Student: How does a nanobody hold on to a face of β-strands and loops where greasy side chains, tyrosines and histidines lie among acidic residues? The target is the cyclin-dependent kinases regulatory subunit of a flowering plant.

Target sequence: MGQIQYSDKYFDDTFEYRHVVLPPDTAKLLPKNRLLSENEWRAIGVQQSRGWVHYAIHRPEPHIMLFRRTLNYQQPQQQQENHAQNVLAK

Starting nanobody: QVQLVESGGGVVQAGGSLRLSCAASGSNVKFLLMAWYRQAPGNVRRLVAAIDLLIGTINYEDSVRGRFTISRDNAENTVSLQMNSLKPEDTAIYYCNVRYLYREGYSLGSSWGQGTQVTVSS

Tutor: It has to cover nonpolar surface while leaving polar groups with partners or water. Every structure and binding outcome here is a prediction, with no measurement behind it. Numbering runs sequentially along each chain rather than by an antibody scheme. Swaps are always in the binder, and the parent is the best design so far.

Student: What's the verdict on E to D at position 104 with L to V at position 108? In CDR3, E104 has no lasting contact, while L108 rests on target Q5, Y6, S7 and V21.

Tutor: Unfavourable, with weaker predicted binding. The mutant has no reliable placement. Both side chains get shorter, and lost reach at 108 may matter, but neither swap is tested alone.

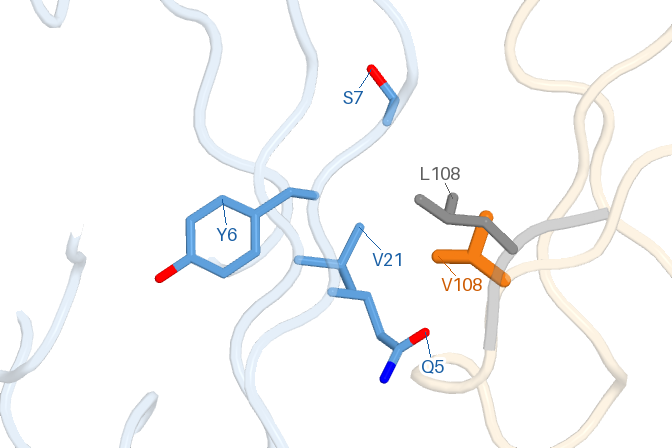
L to V at position 108 beside target Q5, Y6, S7 and V21, with the old side chain gray, the new one orange and target residues blue. Each close-up shows one of several predicted models, with close polar atoms joined by dashes; only those that persist from model to model count as bonds in the text.

Student: Could D to F at position 52, N to S at position 59 and R to P at position 99 cost some grip? In CDR2, D52 hydrogen-bonds to target Y10 and H19, and N59 lies against target Y10, F11 and D12. CDR3's R99 hydrogen-bonds to the target's D8 backbone.

Tutor: Yes, the predicted grip loosens greatly, and the new contacts are uncertain. Phenylalanine cannot replace aspartate's hydrogen bonds, and proline may distort CDR3.

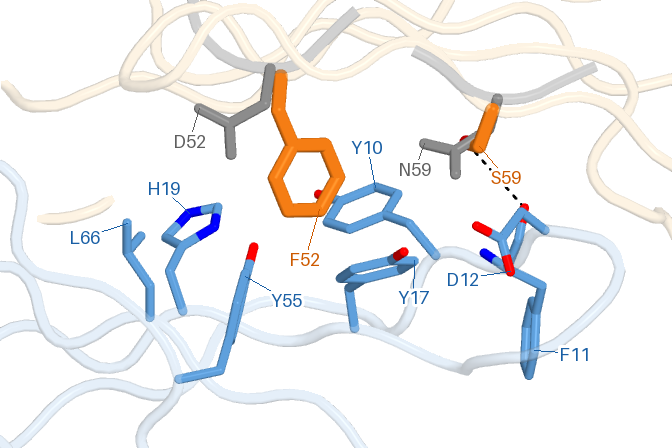
N to S at position 59 and D to F at position 52, near target Y10, F11, D12 and H19.

Student: Is the mutant with T to S at position 57 and R to W at position 99 a poorer binder than the parent? CDR2's T57 grazes target Y17 and Y55, and R99 has that backbone bond.

Tutor: Yes, it is predicted to be poorer, with no dependable docking. A rigid indole may fit badly where flexible arginine reaches the target's backbone.

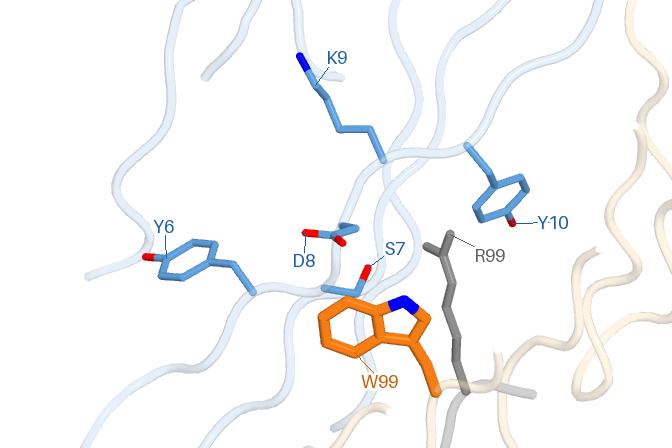
R to W at position 99, near target S7, D8, K9 and Y10.

Student: Is affinity lost or gained with L to G at position 32, D to W at position 52 and L to V at position 108? CDR1's L32 touches target H19 and I64, D52 bonds to target Y10 and H19, and L108 covers the patch around target V21.

Tutor: Much of the predicted affinity is lost, and no clear binding mode emerges. Glycine probably leaves a hollow, while tryptophan may crowd a polar spot.

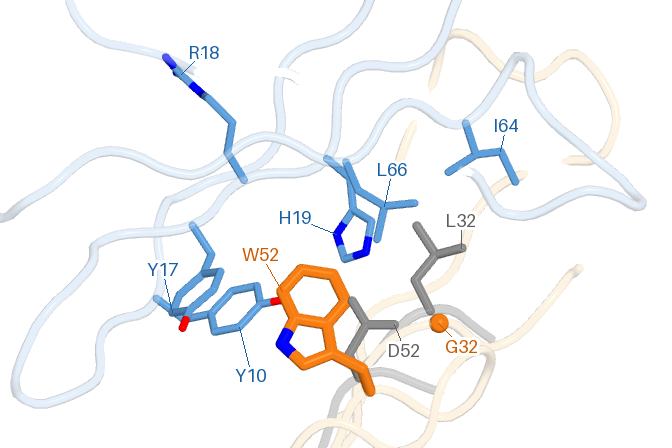
D to W at position 52 and L to G at position 32, overlaid on the parent's pose near target Y10, H19 and I64.

Student: Stronger or weaker, with D to Y at position 52 and L to Q at position 108? Again, the aspartate bonds to target Y10 and H19, and the leucine meets target Q5 through S7 and V21.

Tutor: Far weaker in the prediction, with no trustworthy geometry. Every mutant with an aromatic at 52 fares badly, suggesting a need for something small and polar, though each carries other swaps.

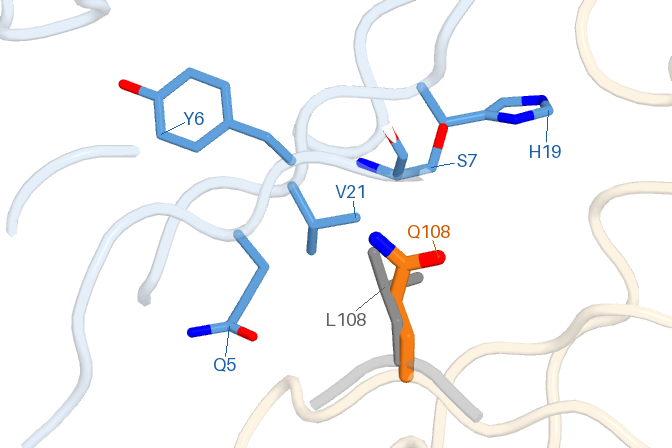
L to Q at position 108, overlaid on the parent's pose near target Q5, Y6, S7 and V21.

Student: Is L to R at position 54 with Y to R at position 106 a favourable change? CDR2's L54 nestles against target H58 and I64, and CDR3's Y106 against target P24.

Tutor: No, it is computed to be very unfavourable. The arrangement is unresolved, but both swaps plausibly put charge where nonpolar contact is needed, despite the acidic residues elsewhere.

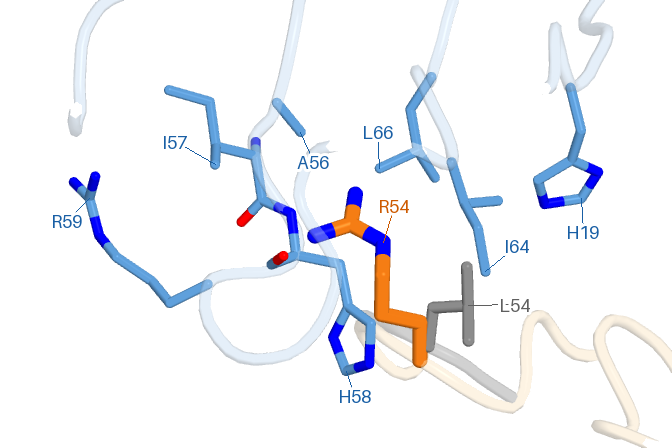
L to R at position 54, overlaid on the parent's pose near target H58, I64 and L66.

Student: What's the verdict on K to Y at position 30 with L to H at position 108? CDR1's K30 forms a salt bridge with target E61, and L108 lies over target Q5 through S7 and V21.

Tutor: Unfavourable, with much weaker predicted binding and no credible pose. Tyrosine cannot keep the charge pair, and histidine may be too polar to replace leucine.

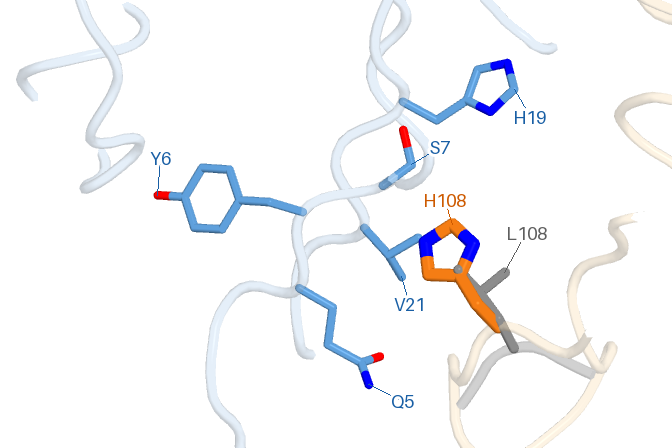
L to H at position 108, near target Q5, Y6, S7 and V21.

Student: Could R to L at position 99, G to L at position 105 and L to V at position 108 loosen the grip? R99 bonds to the target's D8 backbone, G105 has no regular partner, and L108 covers that same patch.

Tutor: No, the modelled grip tightens, and this becomes the parent. L99 leans on target D8, and V108 keeps target Q5 and V21. In CDR2, A50 gains contact with target Y10, while I55 and the L54 backbone engage target H58. Since V108 also appears in two losing mutants, the new leucines may be what helps, perhaps by reseating the loops.

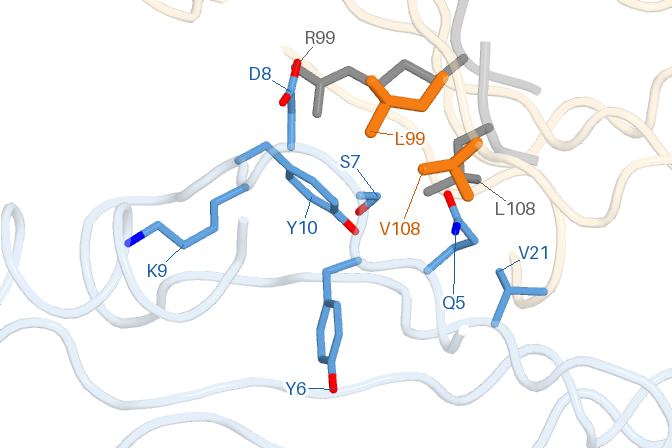
L to V at position 108 and R to L at position 99, near target Q5, D8 and V21.

Student: Do L to E at position 99, Y to I at position 106 and V to I at position 108 make a poorer binder? L99 meets target D8, Y106 now spans target L22, P23 and P24, and V108 meets target Q5 and V21.

Tutor: Yes, a far poorer one is predicted. Its contacts can't be read reliably, but glutamate may repel target D8, and isoleucine lacks tyrosine's broad face.

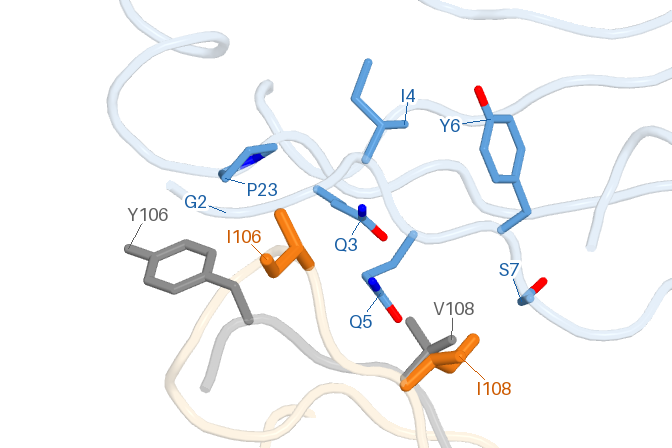
V to I at position 108 and Y to I at position 106, overlaid on the parent's pose near target Q3, Q5 and P23.

Student: Does L to F at position 54 with S to Y at position 110 lose or gain affinity? L54 touches target H58 and I64, its backbone bonding to that histidine. CDR3's S110 just brushes target D8.

Tutor: It loses predicted affinity. The nanobody docks differently, with F54 on target Y10 and H19, and Y110 on target H58 and P60. The larger rings may not fit the parent's arrangement.

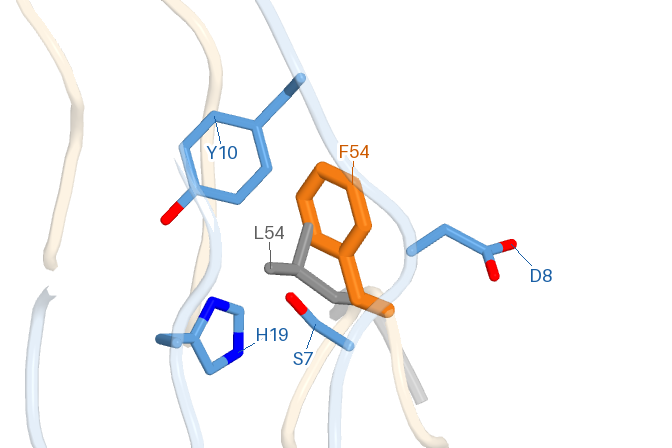
L to F at position 54 near target Y10 and H19, with the parent overlaid on the mutant's pose.

Student: Stronger or weaker, with L to Y at position 54 and Y to P at position 106? L54 sits on target H58 and I64, and Y106 on target L22 through P24.

Tutor: Much weaker, as modelled, and again differently docked. Y54 meets target Y10 and H19, while P106 meets target F15 and makes a backbone hydrogen bond to target R68. These new contacts apparently fail to repay those given up.

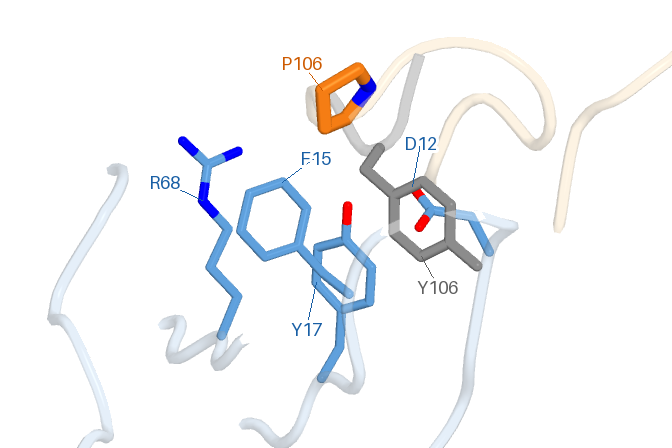
Y to P at position 106 near target F15 and R68, with the parent overlaid on the mutant's pose.

Student: Is Y to G at position 106 with S to K at position 110 favourable? The tyrosine covers target L22 through P24, and the serine skims target D8.

Tutor: No, the prediction is strongly unfavourable, without a settled pose. Removing the ring probably costs more than lysine could recover near an aspartate.

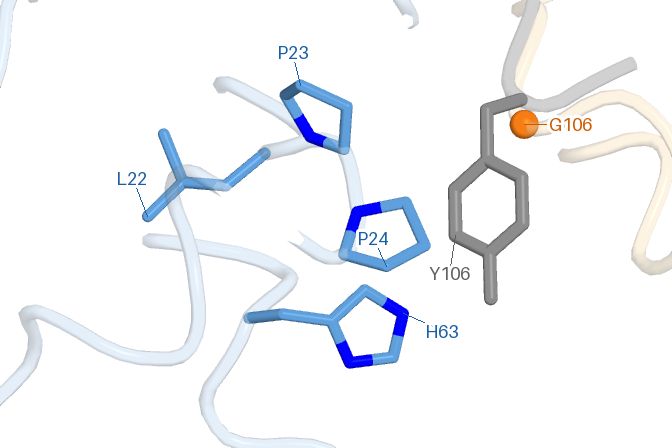
Y to G at position 106, near target L22, P23, P24 and H63.

Student: What's the verdict on L to I at position 54 with Y to W at position 106? The leucine contacts target H58 and I64, and the tyrosine that same proline-bearing loop.

Tutor: Unfavourable, with far weaker binding expected. No firm structure explains it. Both swaps look conservative, so shape may matter: isoleucine branches closer to the backbone, and tryptophan is bulkier.

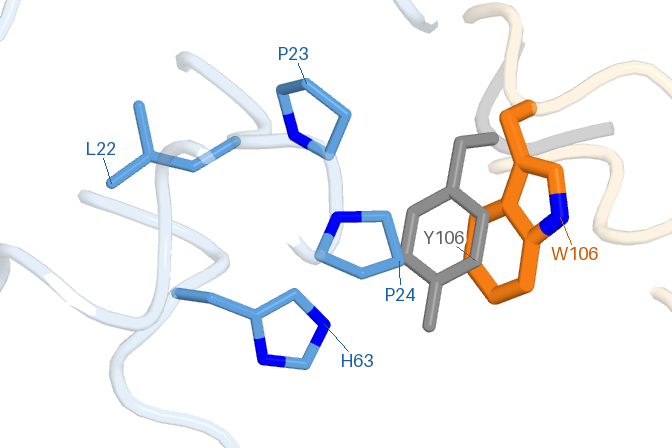
Y to W at position 106, overlaid on the parent's pose near target L22, P23, P24 and H63.

Student: Could L to Y at position 32 with Y to F at position 106 cost some grip? L32 starts out against target H19 and I64, and Y106 lies along target L22 through P24.

Tutor: Yes, the computed grip loosens sharply, leaving the placement uncertain. Phenylalanine removes only a hydroxyl, so crowding at 32 is the likelier cause, though unproven.

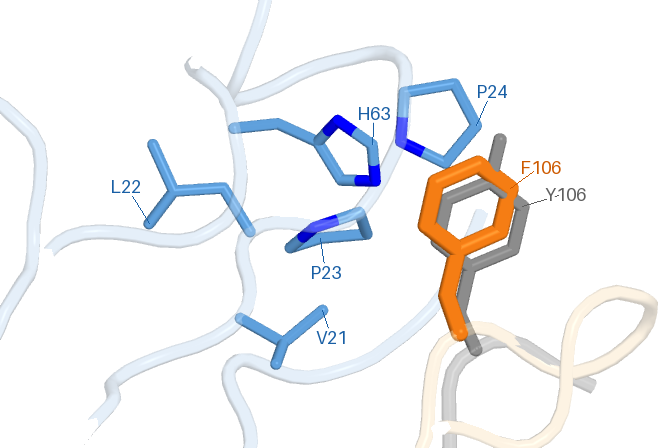
Y to F at position 106, near target V21, L22, P23, P24 and H63.

Student: Is the mutant with Y to L at position 102 and S to E at position 107 a poorer binder? In CDR3, Y102 has no persistent contact, and S107 hardly reaches target Q5.

Tutor: No, it is predicted to bind better and becomes the parent. L102 still has no stable partner, and E107 only grazes target Q5. The binder's V108 gains a backbone hydrogen bond to that glutamine, while K30 loses its packing against target E61. The swapped residues' contacts don't explain the gain; an effect on loop shape is possible.

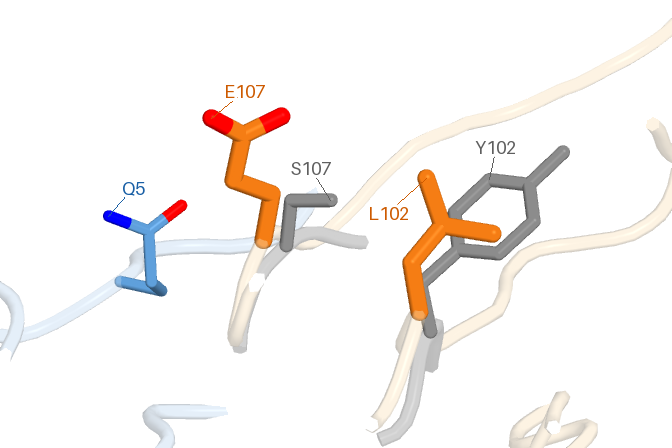
S to E at position 107 and Y to L at position 102, with target Q5.

Student: Is affinity lost or gained with N to A at position 59 and Y to F at position 106? In this parent, N59 touches target D12 and Y17, hydrogen-bonding to the latter. Y106 covers target V21 through P24 and hydrogen-bonds to the target's H63 and L22 backbone.

Tutor: Predicted affinity is gained, and both swaps carry forward. A59 rests on target Y10 and D12, and F106 on target Q5, V21, L22 and P23. The binder's T57 now presses on target Y17 and hydrogen-bonds to target Y55, though framework D62 loses its packing and backbone bond with target D13, and V108 leaves target V21. A closer fit may outweigh the lost hydrogen bonds. F106 being tolerated here also casts more suspicion on the earlier tyrosine at 32.

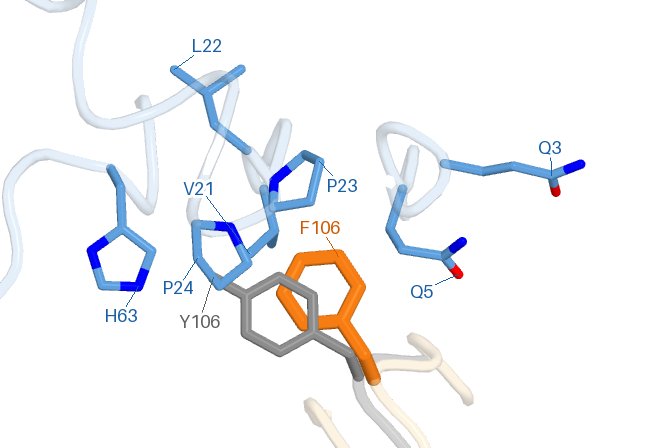
Y to F at position 106, near target Q5, V21, L22 and P23.

Student: Stronger or weaker, with A to L at position 50 and F to L at position 106? CDR2's A50 touches target Y10, and F106 spans target Q5 and V21 through P23.

Tutor: Far weaker, by prediction. The pose shifts, and neither leucine holds a contact. The binder also loses K30's salt bridge to target E61, L54's contact with target I64 and T57's bond to target Y55. Extra bulk at 50 may push the surfaces apart, while losing the ring may unseat CDR3.

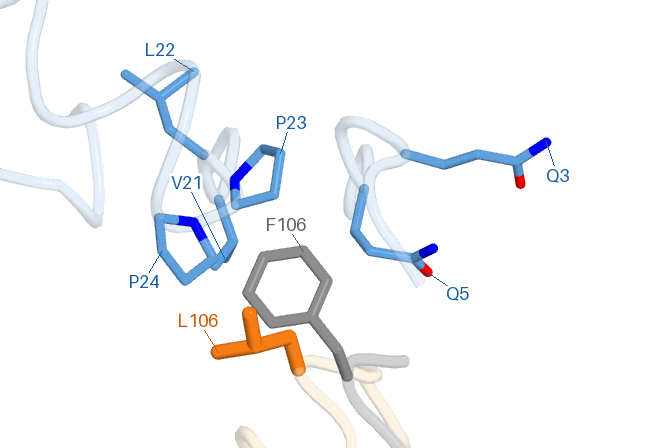
F to L at position 106, near target Q5, V21, L22 and P23.

Student: Is L to F at position 54 with T to Y at position 57 favourable? L54 fits against target H58 and I64, while T57 touches target Y17 and bonds to target Y55.

Tutor: No, it is modelled as highly unfavourable, with no convincing placement. Two added rings may overcrowd the CDR2 face.

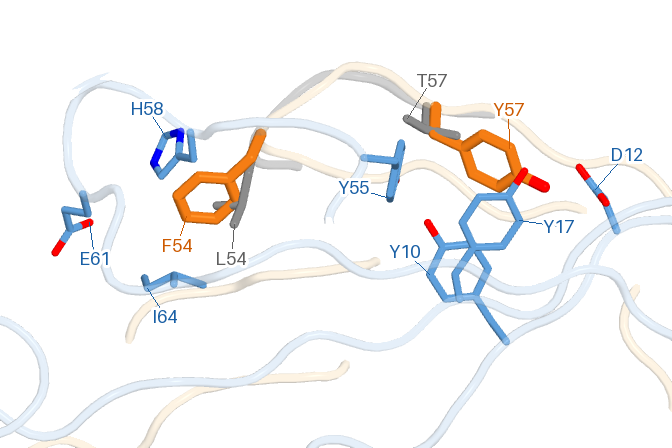
L to F at position 54 and T to Y at position 57, overlaid on the parent's pose near target Y17, Y55, H58 and I64.

Student: Which design comes out best overall?

Tutor: The parent carrying A59, L99, L102, L105, F106, E107 and V108. It is predicted to bind far better than the start, and its interface is modelled with confidence.

Its sequence: QVQLVESGGGVVQAGGSLRLSCAASGSNVKFLLMAWYRQAPGNVRRLVAAIDLLIGTIAYEDSVRGRFTISRDNAENTVSLQMNSLKPEDTAIYYCNVLYLLRELFEVGSSWGQGTQVTVSS

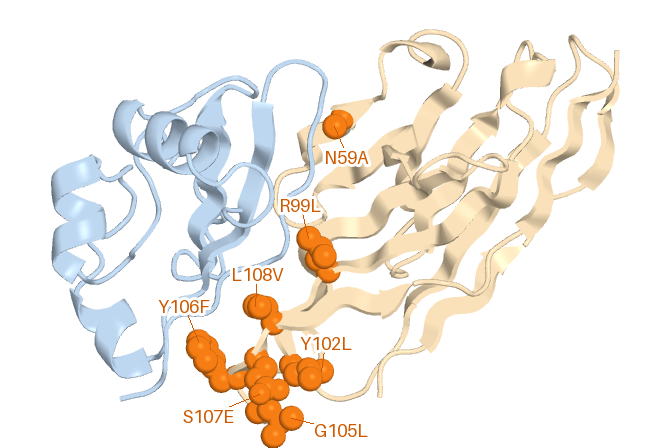
The whole final complex, with the target pale blue, the binder pale orange and side chains that differ from the start as orange spheres.

Student: So what does this target want from a binder?

Tutor: The predictions favour a compact aliphatic centre: binder L32 and L54 around target H19, H58 and I64, I55 against target Y55, H58 and L66, and L33 with the small A50 and A59 on target Y10. Short polar side chains supply hydrogen bonds, from binder D52 to target H19 and from binder T57 to target Y55.

In CDR3, they favour a six-membered aromatic ring at 106 along target V21 to P23, leucines at 99 and 101 against target D8 and V21 respectively, and valine at 108 beside target Q5. Positive side chains meet the acidic loops, with binder K30 and R103 pairing with target E61, and binder R65 with target D13.

They disfavour aromatics at binder positions 32, 52, 54 and 57, more bulk at 50, an acid at 99, and removing the ring at 106 or enlarging it to tryptophan. Every mutant replacing L54 is predicted to bind less well. Because the swaps always come in groups, these preferences for individual positions remain inferences.